Q: The target is a carrier domain-containing protein from Ktedonobacterales, possibly just one domain of it: MLHRDEIIKRLQIYVEQQVLDGRSHGVDEDTPLLEWGIINSMEMVRLLAFLREQFQVDIPPDKMVAAHFANLASIADLVLKTASEQRV

The starting binder is a nanobody: DVQLVESGGGLVHPGGSLRLSCAASGRTDSIAAMGWFRQAPGKDREFVAAITLLIGLTYYADSVQGRFTISRDNDKNSVYLQMNSLKPEDTAVYYCAAALNDNYVGREEYYDYWGRGTQVTVSS

The predicted pose of the binder on its target:
């Protein structure tokens, strides 16, 4: 089972490589992804696919709340919570 | 053009609930987000909640987080605001708004179409 820090690290690599075109410019766990426009609607679709592929989680509609996607830490918490609920 | 019609406002006691509805009609295929704003007497209009129509991402003002829930029905071009645990400070005219862009959905200047508003009054 992945720990929160490992999830954050994988998300950081994803954002730096897939969203920021391989540029590593200080995206950390608290960087405001939505507020600064780093993740728009198109990138959100791709991010959800990444979460499904990498962590086997499907984010349910009731968890599609911007606060959960505000930064890498929030997304990691969302992944952990969703994964625990989907292990039935 | 897009027309927005709000409904569901009214008078309720503190702690009560109301459900607002907003139906969009006209050229609705270009709408990317819909949201709710409110304006109390003597105050500036403020953001309440919004939802993006492509992926269903929801946004809430801090003052309503956990009490209000926005939802959508894309087949009916409608959004709903379930308002629970209402407080006197929630008293306002609530406006439905629609945007052609789903960035910055908390900023009223990015909304292209507005309804006429529906009054919500929370009082003893």
């Amino acid at each position: 089972m992945l720990h929160r820090d490992e999830i954050i690290k994988r998300l950081q690599i994803y954002v730096e490589q897939q969203v920021l075109d391989g540029r590593s410019h200080g995206v950390d766990e608290d960087t405001p992804l939505l507020e600064w426009g780093i993740i728009n609607s198109m990138e959100m679709v791709r991010l959800l696919a990444f979460l499904r592929e990498q962590f086997q989680v499907d984010i349910p509609p009731d968890k599609m709340v911007a606060a959960h996607f505000a930064n890498l830490a929030s997304i990691a918490d969302l992944v952990l919570k969703t994964a625990s609920e989907q292990r039935v | 053009d897009v027309q927005l019609v709000e409904s569901g406002g009214g008078l309720v006691h503190p702690g009560g609930s109301l459900r607002l509805s907003c139906a969009a009609s006209g050229r609705t295929d270009s709408i990317a987000a819909m949201g709710w704003f409110r304006q109390a007497p003597g105050k500036d209009r403020e953001f309440v909640a919004a939802i993006t129509l492509l992926i269903g991402l929801t946004y809430y003002a801090d003052s309503v987080q956990g009490r209000f829930t926005i939802s959508r029905d894309n087949d009916k071009n409608s959004v709903y605001l379930q308002m629970n645990s209402l407080k006197p400070e929630d008293t306002a005219v609530y406006y439905c708004a629609a945007a052609l862009n789903d960035n910055y959905v908390g900023r009223e200047e990015y909304y292209d179409y507005w309804g006429r508003g529906t009054q919500v009054t929370v009082s003893s």

How does it sit?

A: Counting sequentially along each chain, not by an antibody scheme, the binder's CDR2 loop lays Ile55, Leu57 and Tyr59 on a hydrophobic target patch of Met44, Met64, Val65, Ala66 and Phe69. Binder Thr58 pairs with the target backbone, framework Tyr60 touches target Val65, and Asp102 in CDR3 hydrogen-bonds to target Ser41. All structures and effects on binding here are computed predictions, not measurements.

Q: I55L/L57G edits binder Ile55, which rests on target Met44 and Met64, and Leu57, which covers target Met64 to Ala66 and Phe69. Does it help or hurt?

A: It hurts predicted binding badly, leaving no reliable pose. Glycine probably empties a hydrophobic contact, though I55L may contribute.

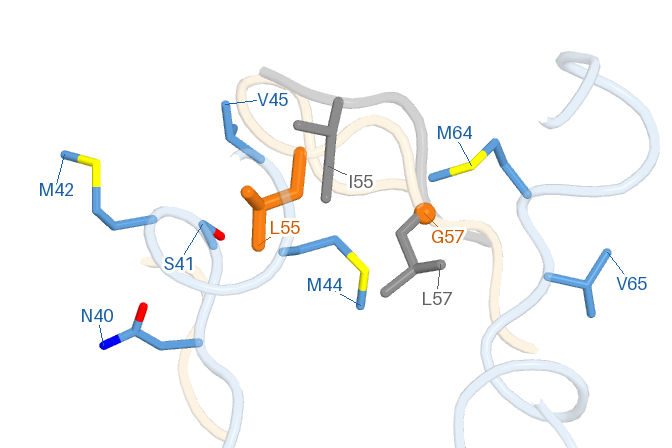
I55L/L57G is overlaid on the earlier pose near target Met44 and Met64, with old side chains gray, new ones orange and target residues blue. Only one of the repeated predictions is pictured each time, with dashes for its possible hydrogen bonds; the text counts only contacts that most of the models share.

Q: In Y59T/D102S, the outgoing tyrosine touches target Ala66 and the aspartate bonds to target Ser41. Is this mutant worth pursuing?

A: No, it is predicted to bind far worse, and its placement is uncertain. The shorter side chains may not reach their partners.

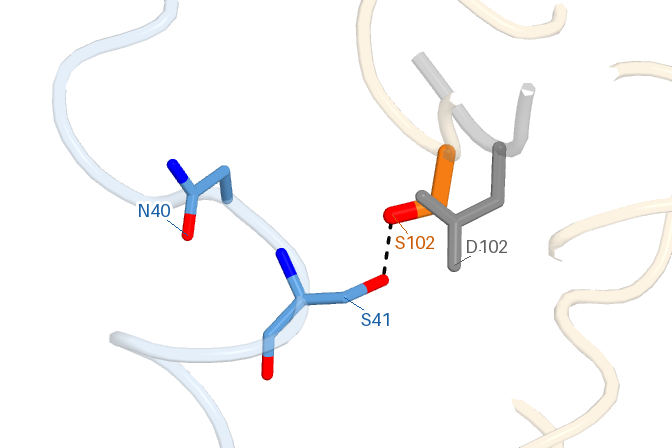
D102S is shown beside target Asn40 and Ser41.

Q: L57N/Y59L replaces both side chains lying on target Ala66. Is the effect on affinity positive, negative or null?

A: Strongly negative in the prediction, with no dependable pose. Polar asparagine probably suits the greasy patch poorly.

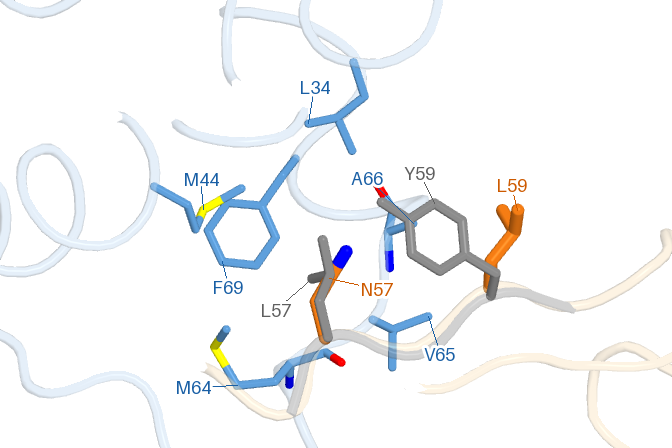
L57N/Y59L is overlaid on the earlier pose near target Ala66 and Phe69.

Q: Does L57W/Y59D, at those same contacts, help or hurt?

A: It hurts modelled binding severely, and no clear arrangement emerges. Tryptophan may be too bulky, or aspartate's charge unwelcome beside target Ala66.

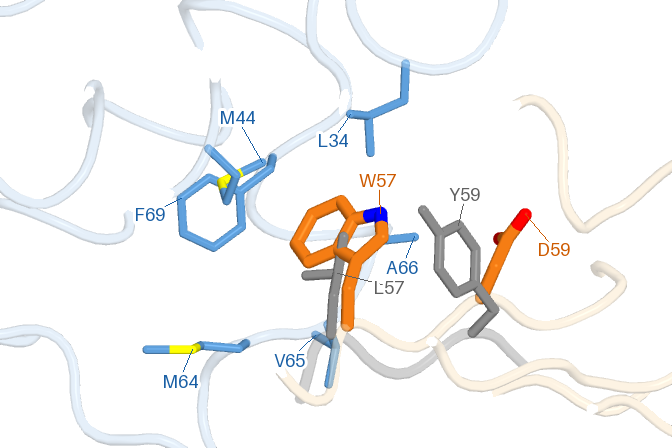
L57W/Y59D appears with target Met64, Ala66 and Phe69.

Q: T58L/N103Q edits binder Thr58, bonded to the backbone of target Met64 and Ala66, and Asn103, which grazes target Asn40. Is it worth pursuing?

A: Yes, it is predicted to bind better and becomes the current lead. Binder Leu58 keeps both backbone-to-backbone bonds and trades threonine's extra hydrogen bond for packing on target Asp62, Met64 and Val65. Binder Gln103 makes no stable contact, and Leu57 leaves target Val65. The added packing is a plausible cause, but neither edit is tested alone.

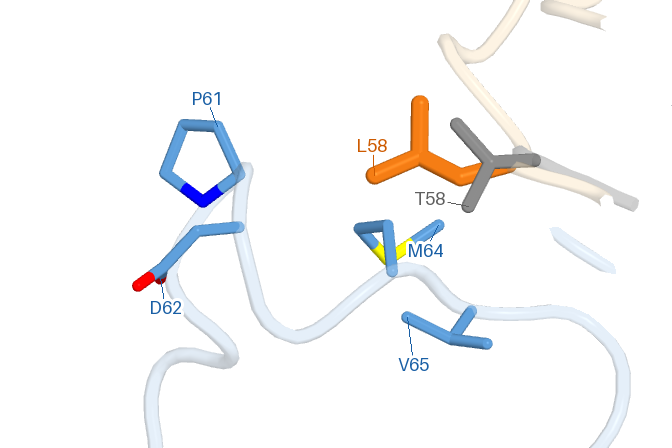
T58L is shown with target Asp62, Met64 and Val65.

Q: I55Y/L57V/D102L changes two contacts with the target's hydrophobic patch, plus the partner of its Ser41. Which way does affinity go?

A: Sharply down, by prediction, with no trustworthy pose. Leucine cannot make aspartate's side-chain hydrogen bond, and the reshaped CDR2 may fit poorly.

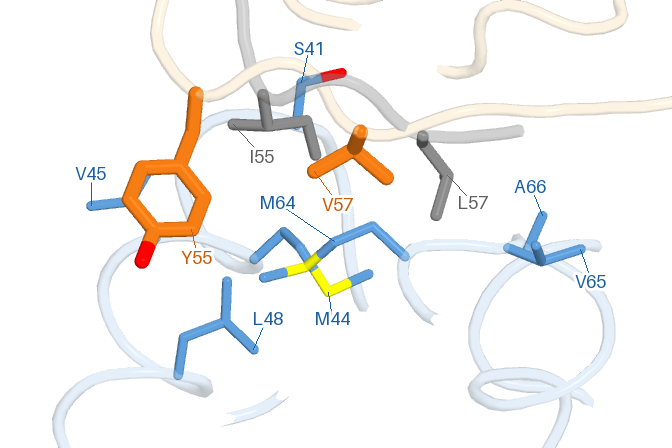
I55Y/L57V appears near target Met44, Met64 and Ala66.

Q: In I55V/Y110V, binder Ile55 touches target Met44, while Tyr110 has no lasting contact. Does it help or hurt?

A: It helps predicted binding, making this the current lead. Binder Val55 meets target Met44 and Met64. Binder Leu54 gains target Ser41 and Gln103 gains target Asn40, while Leu58 loses target Asp62. The smaller Val55 may let the loops settle, though Y110V could act indirectly.

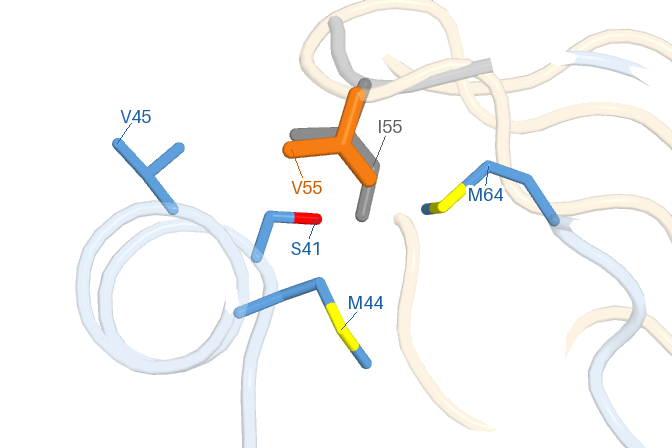
I55V is shown beside target Met44 and Met64.

Q: Of the residues replaced in I31T/Y104F/G106R, only Tyr104 reaches the target, brushing its Glu35, Trp36 and Gly37. Is this worth pursuing?

A: Not for binding, which is predicted to stay about the same, so the current lead stands. Binder Phe104 rests on target Gly37, apparently too little for a net gain, and the other two make no steady contact.

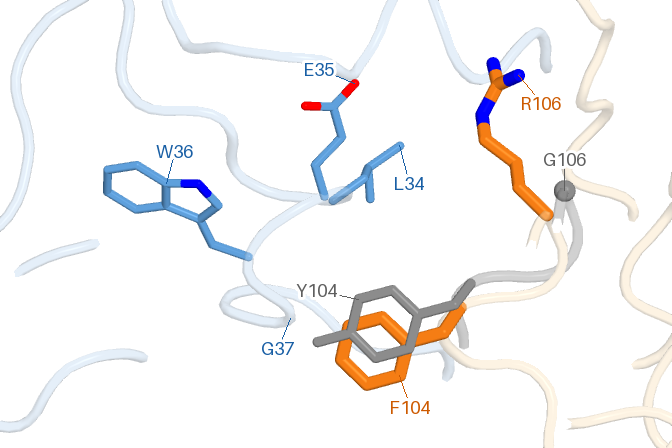
Y104F/G106R appears with target Glu35, Trp36 and Gly37.

Q: V55G/G56A edits the valine on target Met44 and Met64 and the glycine skimming the latter. Is the effect positive, negative or null?

A: Strongly negative for computed affinity. Both new residues merely graze target Met64, and binder Gln103 loses target Asn40. Binder Leu54 gains a backbone bond to target Ser41 and contact with target Met42, which probably cannot replace valine's packing.

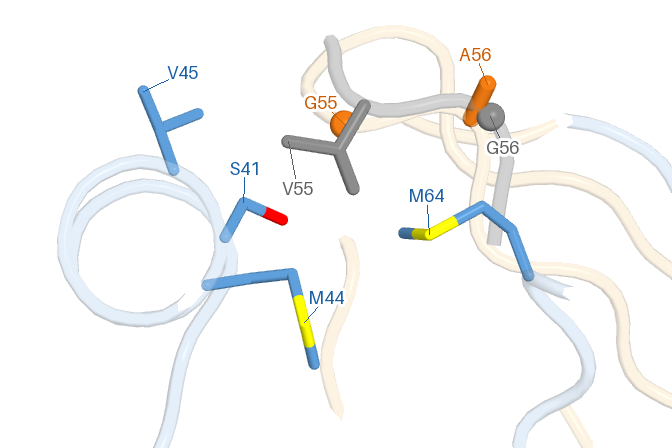
V55G/G56A is shown near target Met44 and Met64.

Q: Binder Leu57 now spans target Leu34, Met44, Met64, Ala66 and Phe69, and Leu58 lies on target Met64 and Val65. Does L57V/L58T help or hurt?

A: It hurts predicted binding greatly. Binder Val57 reaches only target Met44 and Ala66, while Thr58 keeps the backbone pairing without the packing. Hydrogen bonds alone seem a poor substitute for that nonpolar coverage.

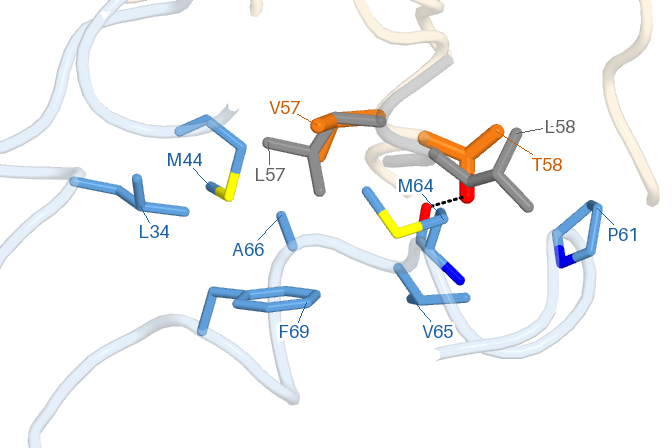
L57V/L58T appears with target Leu34, Met64 and Phe69.

Q: L54I/L57F/L58Y edits those same leucines plus binder Leu54, which touches target Ser41 and Val45. Is it worth taking further?

A: No, expected binding is far worse, with no credible pose. The aromatic rings may crowd the patch despite being largely nonpolar.

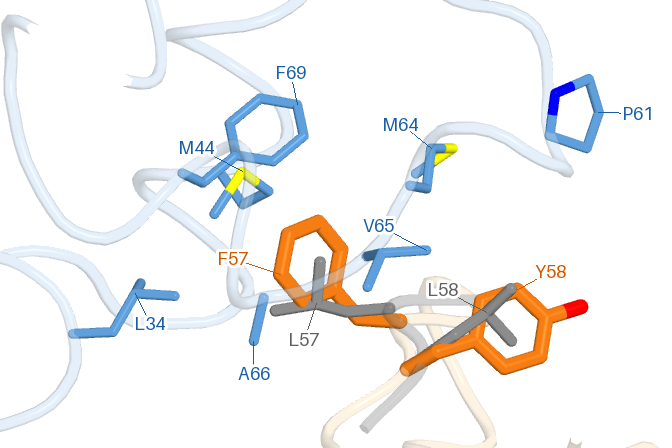
L57F/L58Y is shown with target Met64, Val65 and Phe69.

Q: L58T/Y59N/D102T replaces side chains meeting target Met64, Val65, Ala66 and Ser41. What is the effect on affinity?

A: Very negative, as modelled, and the binder has no settled position. Small polar residues probably give up CDR2 packing, though D102T may also matter.

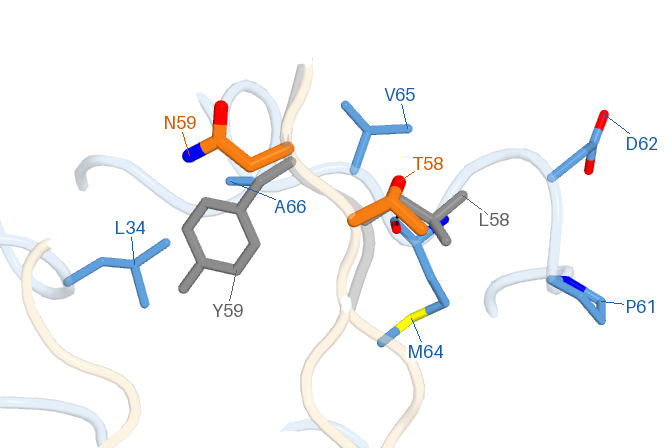
L58T/Y59N appears beside target Met64, Val65 and Ala66.

Q: G56M/L58V/Y59I changes three residues lying along target Met64 to Ala66, the glycine only lightly. Does it help or hurt?

A: It hurts predicted binding a great deal. Binder Val58 keeps its backbone bonds and target Val65 but stops packing against target Met64, which binder Met56 only brushes. Binder Ile59 still meets target Ala66, and Leu54 gains target Met42. Valine's shorter reach may explain part of the loss.

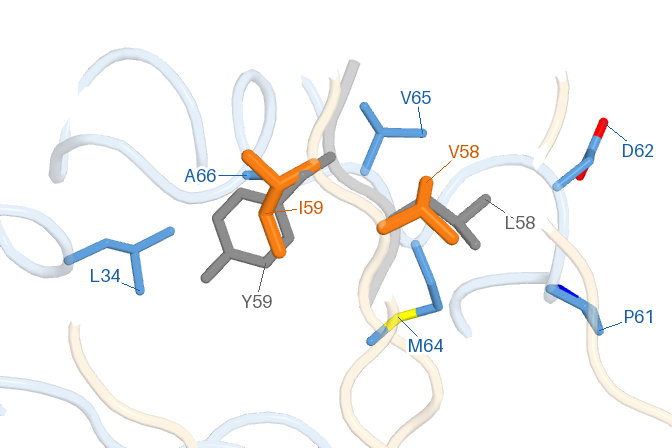
L58V/Y59I is shown near target Met64, Val65 and Ala66.

Q: L57I/D102P/Y104R edits the leucine in the hydrophobic patch, the aspartate on target Ser41 and the tyrosine near target Trp36. Is it worth pursuing?

A: No, it is predicted to bind far worse. Binder Ile57 retains only target Met44 and Ala66, and Pro102 and Arg104 hold no stable contact. Binder Leu54 and Gln103 lose target Ser41 and Asn40 respectively, although Leu58 regains target Asp62. Both loops seem to lose their fit.

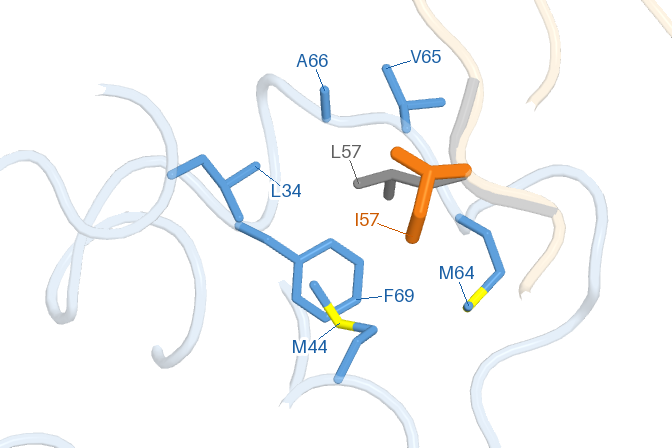
L57I appears with target Leu34, Met44, Ala66 and Phe69.

Q: G56Y/Q103N/Y104L alters light contacts with target Met64 and Glu35 to Gly37, and a firmer one with target Asn40. Is the effect positive, negative or null?

A: Negative for predicted affinity. Binder Asn103 loses target Asn40, Tyr56 just grazes target Met64, and Leu104 skims target Leu34 and Glu35. Glutamine's extra length may matter.

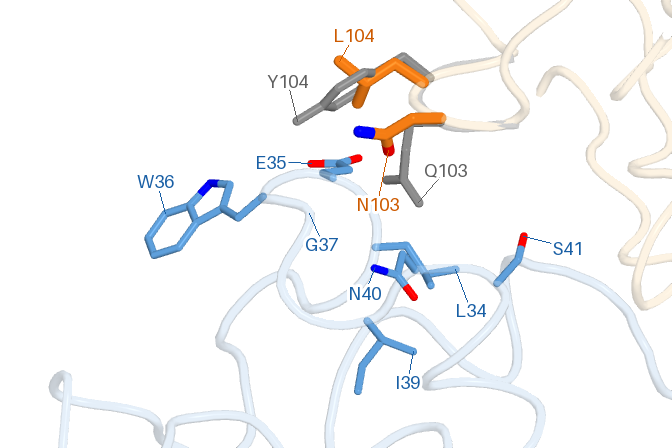
Q103N/Y104L is shown with target Glu35, Gly37 and Asn40.

Q: V55Y/Y104F replaces the valine on target Met44 and Met64 and the tyrosine brushing target Glu35 to Gly37. Does it help or hurt?

A: It hurts computed binding heavily. Binder Tyr55 lies on target Ser41 and Val45 instead, and Phe104 only grazes target Glu35. Tyrosine is probably too large for valine's place by the methionines.

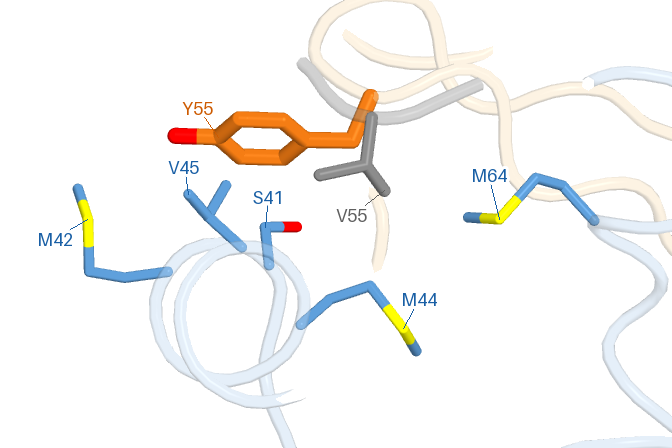
V55Y appears beside target Ser41, Met44, Val45 and Met64.

Q: In T52V/Y104F/G106R, binder Thr52 and Gly106 lack steady contacts, and Tyr104 has that same light touch. Is this mutant worth pursuing?

A: Yes, it is predicted to bind better and becomes the current lead. Binder Val52 grazes target Ser41, and Phe104 rests against target Trp36 and Gly37. Binder Asp102 adds packing and a bond to the backbone of target Ser41, while Leu54 gains target Met42. Since Y104F/G106R is neutral alongside I31T, either T52V helps, perhaps by seating the loops, or I31T masks a benefit.

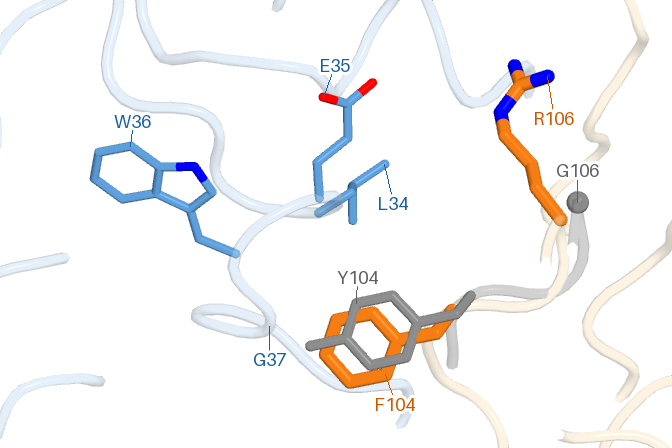
Y104F/G106R is shown near target Trp36 and Gly37.

Q: L54K/F104S replaces the leucine on target Ser41, Met42 and Val45 and the ring on target Trp36 and Gly37. What is the effect on affinity?

A: Strongly negative, by prediction. Neither new residue holds a contact, and binder Asp102 loses its bond to the target backbone. Binder Leu57 trades target Leu34 and Val65 for Met44, while Tyr60 picks up target Val65. Charged lysine and small serine probably cannot supply the lost nonpolar surface.

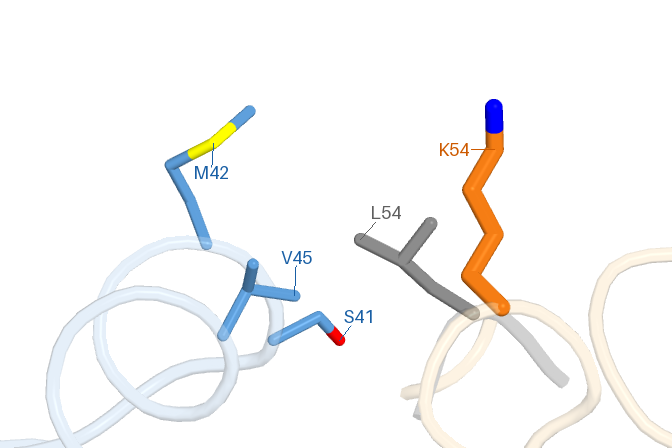
L54K appears with target Ser41, Met42 and Val45.

Q: Which design comes out best overall?

A: The one combining T58L/N103Q, I55V/Y110V and T52V/Y104F/G106R, which has a confidently modelled interface and is predicted to bind far better than the start: DVQLVESGGGLVHPGGSLRLSCAASGRTDSIAAMGWFRQAPGKDREFVAAIVLLVGLLYYADSVQGRFTISRDNDKNSVYLQMNSLKPEDTAVYYCAAALNDQFVRREEVYDYWGRGTQVTVSS

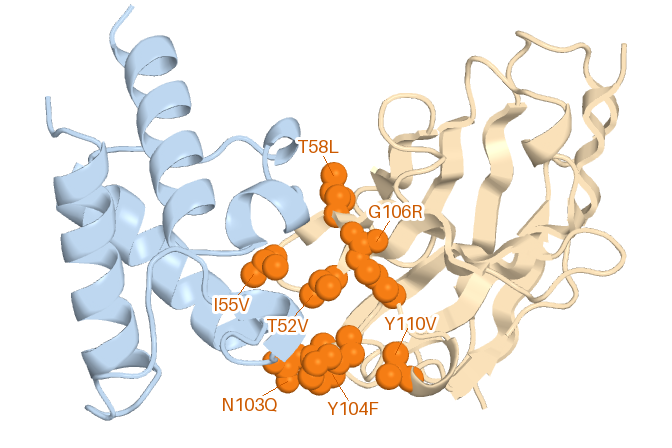
The whole final complex shows the target in pale blue and the binder in pale orange, with side chains changed from the start as orange spheres.

Q: What does this target want from a binder?

A: The predictions favor well-fitted aliphatic side chains in CDR2. Binder Leu54 covers target Ser41, Met42 and Val45, and compact Val55 sits on target Met44 and Val45. Binder Leu57 spans target Leu34, Met64 to Ala66 and Phe69, Leu58 combines packing with backbone bonds to target Met64 and Ala66, and Tyr59 rests on target Ala66.

In CDR3 they favor two polar residues and a ring: Asp102 bonding to target Ser41, Gln103 bonding to the backbone of target Gly37 and Ile39, and Phe104 against target Trp36 and Gly37.

They disfavor mutants that replace binder Leu54, Leu57, Leu58, Tyr59 or Asp102, even with similar residues, or put glycine or tyrosine at binder position 55. Because the edits come in groups, each single-position preference remains an inference.